Reading the interface of a minibinder against ribonuclease H

The starting design is a 91-residue minibinder that rests two of its helices against strands and loops of bacterial ribonuclease H. All structures and outcomes here are computed, and none has been checked by experiment.

Target sequence: MPDLFAYTDGACSGNPGPGGWGCLLVARNGDAVVKEKELKGGLAKTTNNQMELMAAISALESLSGRSTITIVTDSSYVKDGITSWIHGWKKRGWKTAAKKPVKNEDLWKRLDAATQAHDVRWEWVKGHAGHPENERADELARAGMAPFKP

Starting design: DEDDDEEDDGDGGVRRRVRRLLRRLSNAWLEILLDDDESAFDEFDKTLRKFLKLYRKYSKDGKLRKELNRARRDVEKMQAAVDDIRRKAAQ

Here is the predicted structure of the unmutated complex.
């Protein structure tokens, strides 16, 4: 069975401002790529963190059935949320420890639901390290943003 | 149009046919999963029938049994995934 990967990235011109998200879906048998699919989108007024979340959400929601998939991201915001913050948020009914609404609550709930619909593994990477798939996800995010720039 | 038109019934020939059928099954599954390609259901079903026929013929061969049972487990995972997609599409 091929291994599935989603290489994701978000981009924003201003913060807030026009932004885009990109995802390269890759299926591999060992080192051999057997299928790719490109996804992208954008918004006129958004933030980089919102676009990083949308990239992961869109990758998972694009799958027509339950799958094992690795999501590759350089977002420390997504990393910290998935590995740490989300546990407390769910316990407290989506409030911070200070009892304030969680920022981006709707996107986090959507990501949480999408990760429960699949068997998701996370790979956290440093920003651009020369890998073609990560570069393509960045290109897709910028392409998704382009229609929304002045 | 038939990937199993090879005549070699030796262990190597059967293993090549298994790999070819697994590759066809996984390609059809990916078309269903990623592209919602309705024609890929027919390809998956056709290829599944070919695999099951080959499995029935060779699964008791001691030299092939472990490899065929491993392939069967992968096929069952893909079949379950495709069946779930089919069920959700049917109201």
């Amino acid at each position: 069975m091929p291994d599935l990967f989603a290489y994701t990235d978000g981009a924003c011109s201003g913060n807030p401002g026009p932004g885009g998200w990109g995802c390269l879906l890759v299926a591999r048998n060992g080192d051999a790529v057997v299928k790719e699919k490109e996804l992208k989108g954008g918004l006129a007024k958004t933030t980089n963190n919102q676009m990083e979340l949308m990239a992961a959400i869109s990758a998972l929601e694009s799958l027509s059935g339950r799958s094992t998939i690795t999501i590759v991201t350089d977002s420390s915001y997504v990393k910290d949320g998935i590995t740490s913050w989300i546990h407390g948020w769910k316990k407290r009914g989506w409030k911070t420890a200070a009892k304030k609404p969680v920022k981006n609550e709707d996107l986090w709930k959507r990501l949480d639901a999408a990760t429960q619909a699949h068997d998701v593994r996370w790979e956290w990477v440093k920003g651009h390290a020369g890998h073609p798939e990560n570069e393509r996800a960045d290109e897709l995010a910028r392409a998704g943003m382009a229609p929304f720039k002045p | 149009d038939e990937d199993d038109d090879e005549e070699d019934d030796g262990d190597g020939g059967v293993r090549r046919r298994v790999r070819r059928l697994l590759r066809r099954l996984s390609n059809a599954w990916l078309e269903i999963l990623l592209d919602d390609d309705e024609s890929a259901f027919d390809e998956f079903d056709k290829t599944l029938r070919k695999f099951l026929k080959l499995y029935r013929k060779y699964s008791k061969d001691g030299k092939l049994r472990k490899e065929l049972n491993r392939a069967r487990r992968d096929v069952e995972k893909m079949q379950a995934a495709v069946d779930d997609i089919r069920r959700k599409a049917a109201q």

On binder helix 2, S26, W29 and L30 gather around target P2, L33 meets the target loop from L63 to G65, and L34 lies against target K35. Binder E31 and D35 form salt bridges with that lysine, and D35 also pairs with target K37. On binder helix 4, K77 and M78 touch target M1, while I85 rests on target S64 and G65. Each step edits the working design, the best so far, and is compared with it.

What follows from L34->F, on binder helix 2?

Prediction: Binding is expected to improve, and the edit enters the working design. Leucine packs only against target K35, whereas phenylalanine also reaches target L4, L25, A27, K37 and L63, keeping the backbone hydrogen bond to K37. The ring probably fills a hydrophobic patch that leucine leaves partly open.

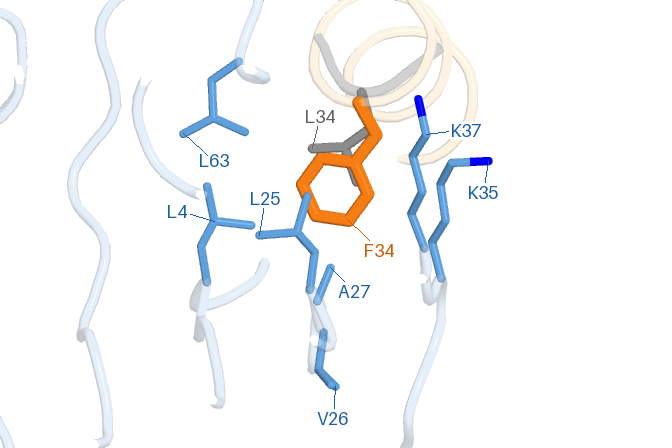
L34->F, with the old side chain gray, the new one orange, and target residues including L4, L25, A27 and L63 blue. Only one of the repeated predictions is pictured each time, with dashes for its possible hydrogen bonds; the text follows the consensus of the predictions, so the two can differ.

How does W29->M, earlier on the same helix, fare?

Prediction: Predicted binding is reduced, so W29 stays. Methionine keeps target M1 and P2 but misses L4, and binder D74 loses a hydrogen bond to the backbone of target M1. A flexible chain may cover this end of the target less well than an aromatic ring.

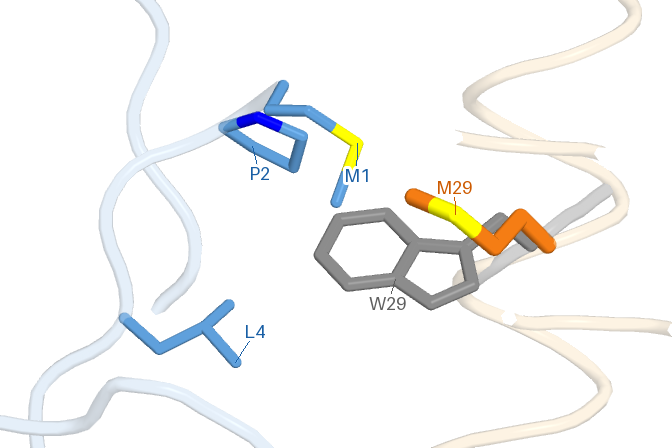
W29->M beside target M1, P2 and L4.

What does the larger ring of F34->W do?

Prediction: The edit is expected to hurt, and F34 is kept. Tryptophan gains target V26 and E36 but gives up L4 and L63. It seems to lie along the strand instead of settling among the target's leucines, which suggests that shape matters more than size.

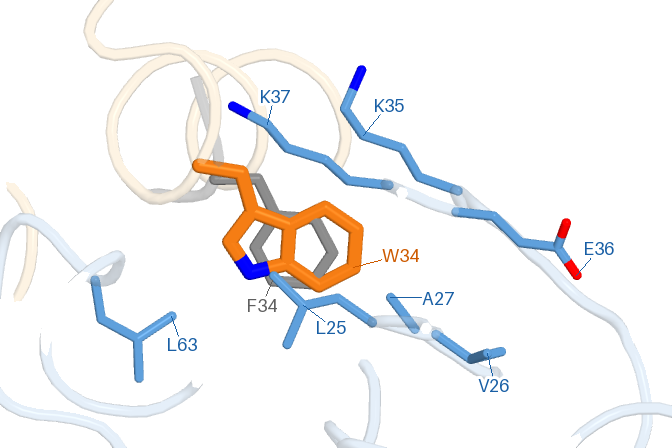
F34->W with target L25, V26, E36 and L63.

What happens with S26->F and N27->M together on helix 2?

Prediction: Modelled binding is about the same, and neither edit is kept. Binder F26 adds target M1 to the existing P2 contact, while binder M27 and L30 both pick up target V34. These extra contacts, perhaps too peripheral, bring no clear benefit.

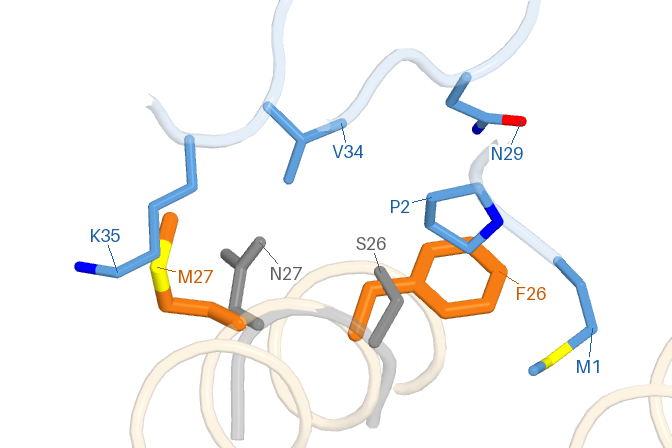
S26->F and N27->M near target M1, P2 and V34.

And S26->A combined with W29->Y?

Prediction: The pair leaves predicted binding essentially unchanged and is set aside. Alanine only grazes target P2, and tyrosine covers target M1 and P2 without reaching L4. Methionine also misses L4, so an aromatic face may count for more than that contact, although the alanine could be masking a cost.

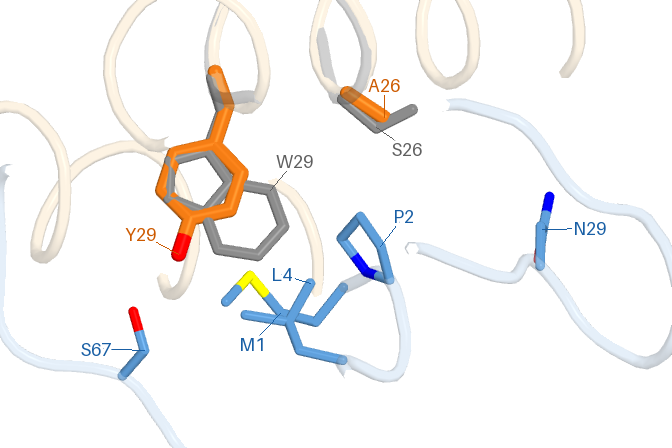
S26->A and W29->Y near target M1, P2 and L4.

On helix 4, what is the effect of I85->E?

Prediction: Predicted binding is greatly reduced, and I85 remains. Isoleucine lies against target S64 and G65, whereas glutamate hydrogen-bonds to S64 and the backbone of G65. Those bonds may not repay the cost of drawing a charged group out of water and against this loop.

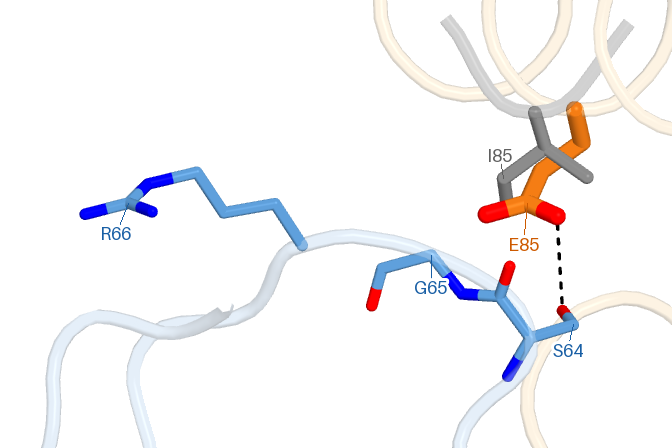
I85->E beside target S64, G65 and R66.

What about K66->A, also on helix 4?

Prediction: Little change in binding is expected, and the edit is not carried forward. Neither lysine nor alanine has a lasting contact with the target, so this position appears to lie outside the interface.

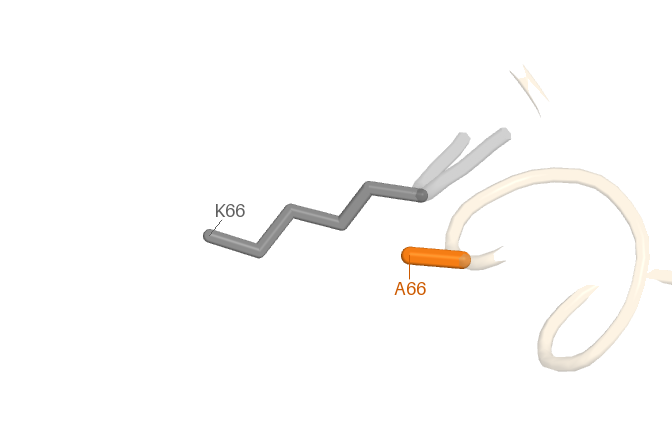
K66->A, with no target residue near enough to draw.

How does I85->L compare with the working design?

Prediction: Computed binding holds about level, so isoleucine stays. Leucine still touches target S64 but lets go of G65. An uncharged side chain of the same size seems adequate here despite its different branching.

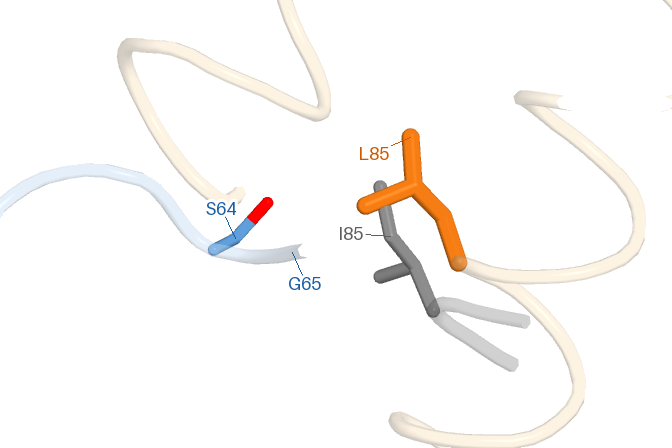
I85->L against target S64 and G65.

What comes of placing arginine on both helices, with F34->R and I85->R?

Prediction: Predicted binding falls sharply, and both edits are dropped. The variant has no reliable placement on the target, so its contacts cannot be read. Binder R34 would bring positive charge to a hydrophobic patch flanked by target K35 and K37, and binder R85 would put charge against the target's S64 loop. Either or both could be responsible.

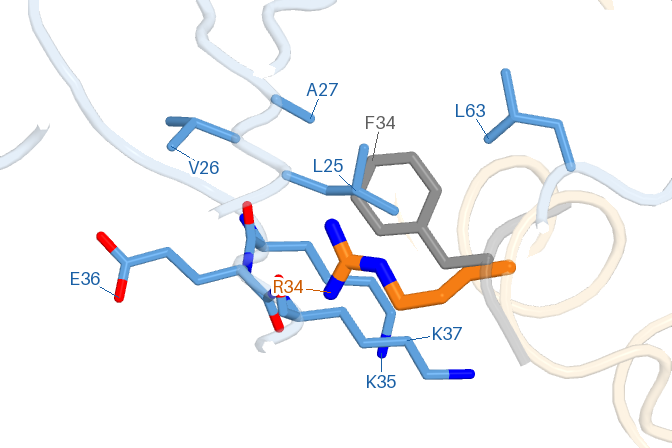
F34->R laid onto the earlier design's pose, near target L25, K35, K37 and L63.

What do L30->H and L33->K do on helix 2?

Prediction: Together they are expected to hurt badly, and the leucines stay. In the working design, L30 touches target A27 and K35, and L33 touches target L63 and G65. No dependable bound structure emerges for the variant. Polar groups plausibly suit these sites poorly, but the two effects cannot be separated.

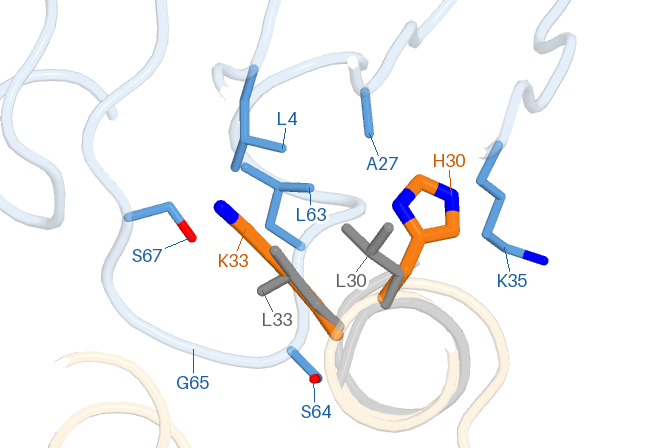
L30->H and L33->K laid onto the earlier design's pose, near target A27, K35, L63 and G65.

How does the single edit L33->M turn out?

Prediction: Modelled binding is reduced, so L33 is retained. Methionine preserves the backbone hydrogen bonds to target S64 and the contact with G65, but loses target L63. Hydrophobic character alone seems insufficient without leucine's shape.

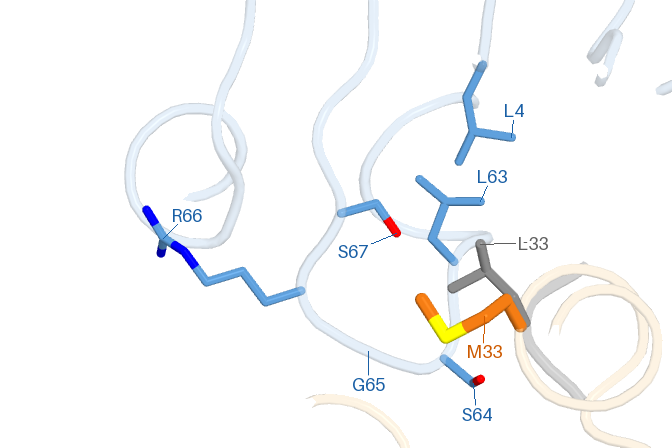
L33->M beside target L63, S64 and G65.

What if two rings change at once, through W29->Y and F34->W?

Prediction: This pair reduces predicted binding and is not kept. Neither new ring reaches target L4, and binder W34 again gains target V26 and E36 while losing L63. The result resembles that of F34->W alone, so tyrosine need not be adding a penalty.

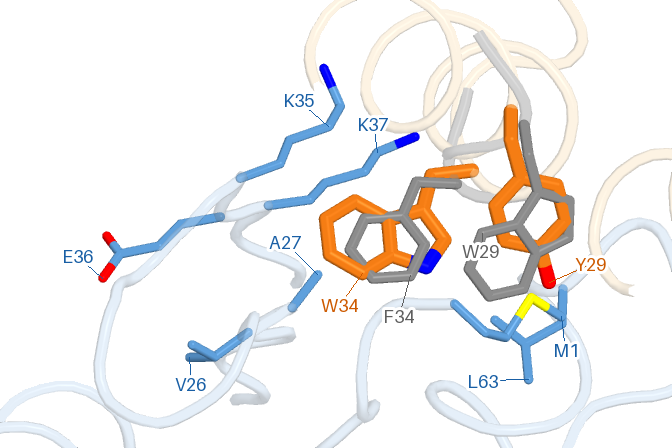
W29->Y and F34->W with target M1, V26, E36 and L63.

What results from S26->A with D36->G, in the loop after helix 2?

Prediction: Predicted binding is improved, and both edits join the working design. Alanine sits on target P2 as serine does, glycine gives up aspartate's contact with target S64, and binder L30 gains target V34. Alanine may steady the helix, and glycine may ease the turn or remove an awkward charge, but neither edit is tested alone.

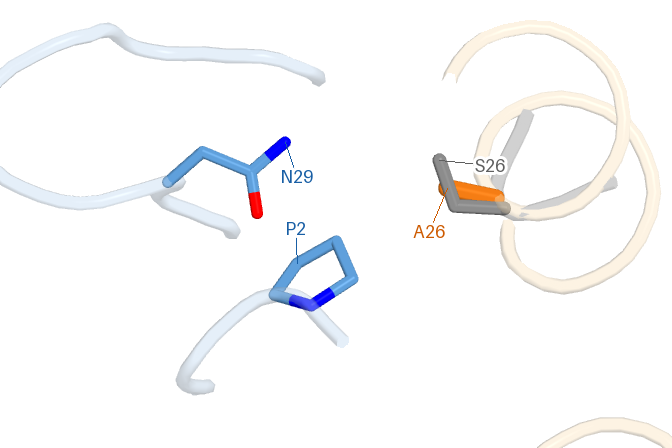
S26->A near target P2 and N29.

Where do N27->W and I85->T leave the design?

Prediction: Expected binding is roughly unchanged, and neither is adopted. Asparagine just brushes target V34, and tryptophan finds no stable partner. Threonine hydrogen-bonds to target S64 and G65 and still rests on S64. Its apparent tolerance suggests that glutamate's difficulty here comes from charge or length more than polarity.

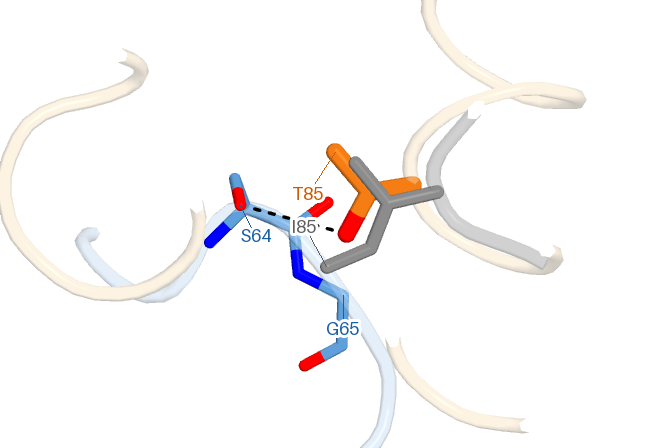
I85->T beside target S64 and G65.

What does the shorter side chain of L33->V bring?

Prediction: A large loss of binding is predicted, and L33 stays. Valine keeps target L63 and the backbone hydrogen bonds to S64, but no longer reaches target G65. Binder L30 also loses target V34. Leucine seems to span the target loop as neither valine nor methionine can, and valine's weaker preference for helices may add to the cost.

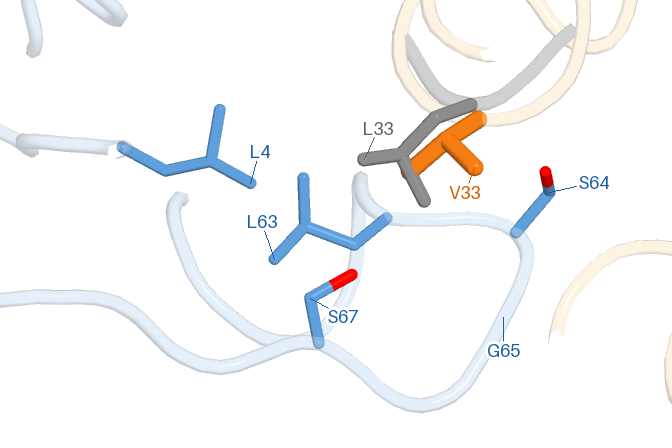
L33->V with target L63, S64 and G65.

How does the neighbouring edit I32->L fare?

Prediction: It is expected to help and is carried forward. Both residues make the same backbone hydrogen bond to target S64. Elsewhere, binder F34 gains target V26 and binder D84 bonds to the backbone of target R66, while binder D74 and I85 stop packing against target M1 and G65, respectively. The local contact does not explain the gain, though leucine may seat the helix a little differently.

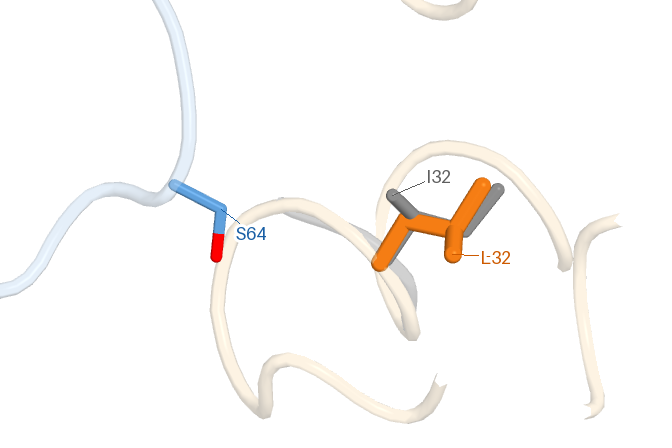
I32->L beside target S64.

The best design of the series carries S26->A, I32->L, L34->F and D36->G. Its predicted binding is greatly improved over the start, and its interface is modelled with confidence.

Final design: DEDDDEEDDGDGGVRRRVRRLLRRLANAWLELLFDGDESAFDEFDKTLRKFLKLYRKYSKDGKLRKELNRARRDVEKMQAAVDDIRRKAAQ

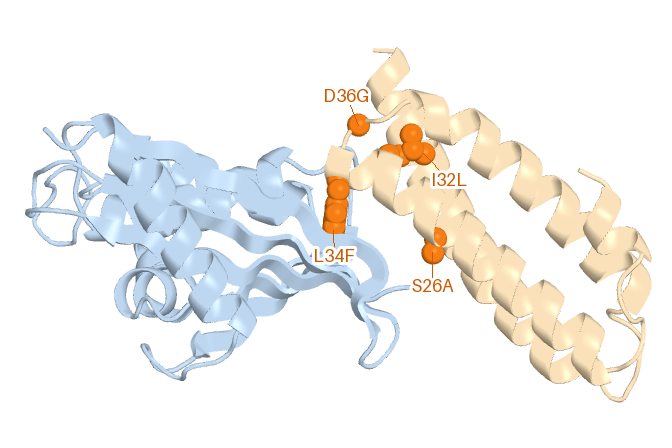
The final complex, with the target pale blue, the binder pale orange and side chains that differ from the start as orange spheres.

The predictions favor a hydrophobic face on binder helix 2, with closely fitted shapes. Position 34 does best with phenylalanine, which reaches target L4, L25 and L63. Binder position 33 does best with leucine, spanning target L63 and G65 while its backbone bonds to S64. An aromatic ring at binder position 29 covers target M1 and P2, and binder L30 covers target A27, V34 and K35. Around this face, the predictions favor binder L32 and the pairing of A26 with G36, while binder D35 keeps its salt bridges to target K35 and K37.

On helix 4, binder D74, K77 and M78 hold target M1, and binder position 85 appears to suit a modest, uncharged side chain against target S64. The predictions argue against charge at 85, and probably on the hydrophobic face too. They also disfavor tryptophan at 34, methionine at 29 or 33, and valine at 33, and they show no clear reward for added bulk at 26 and 27.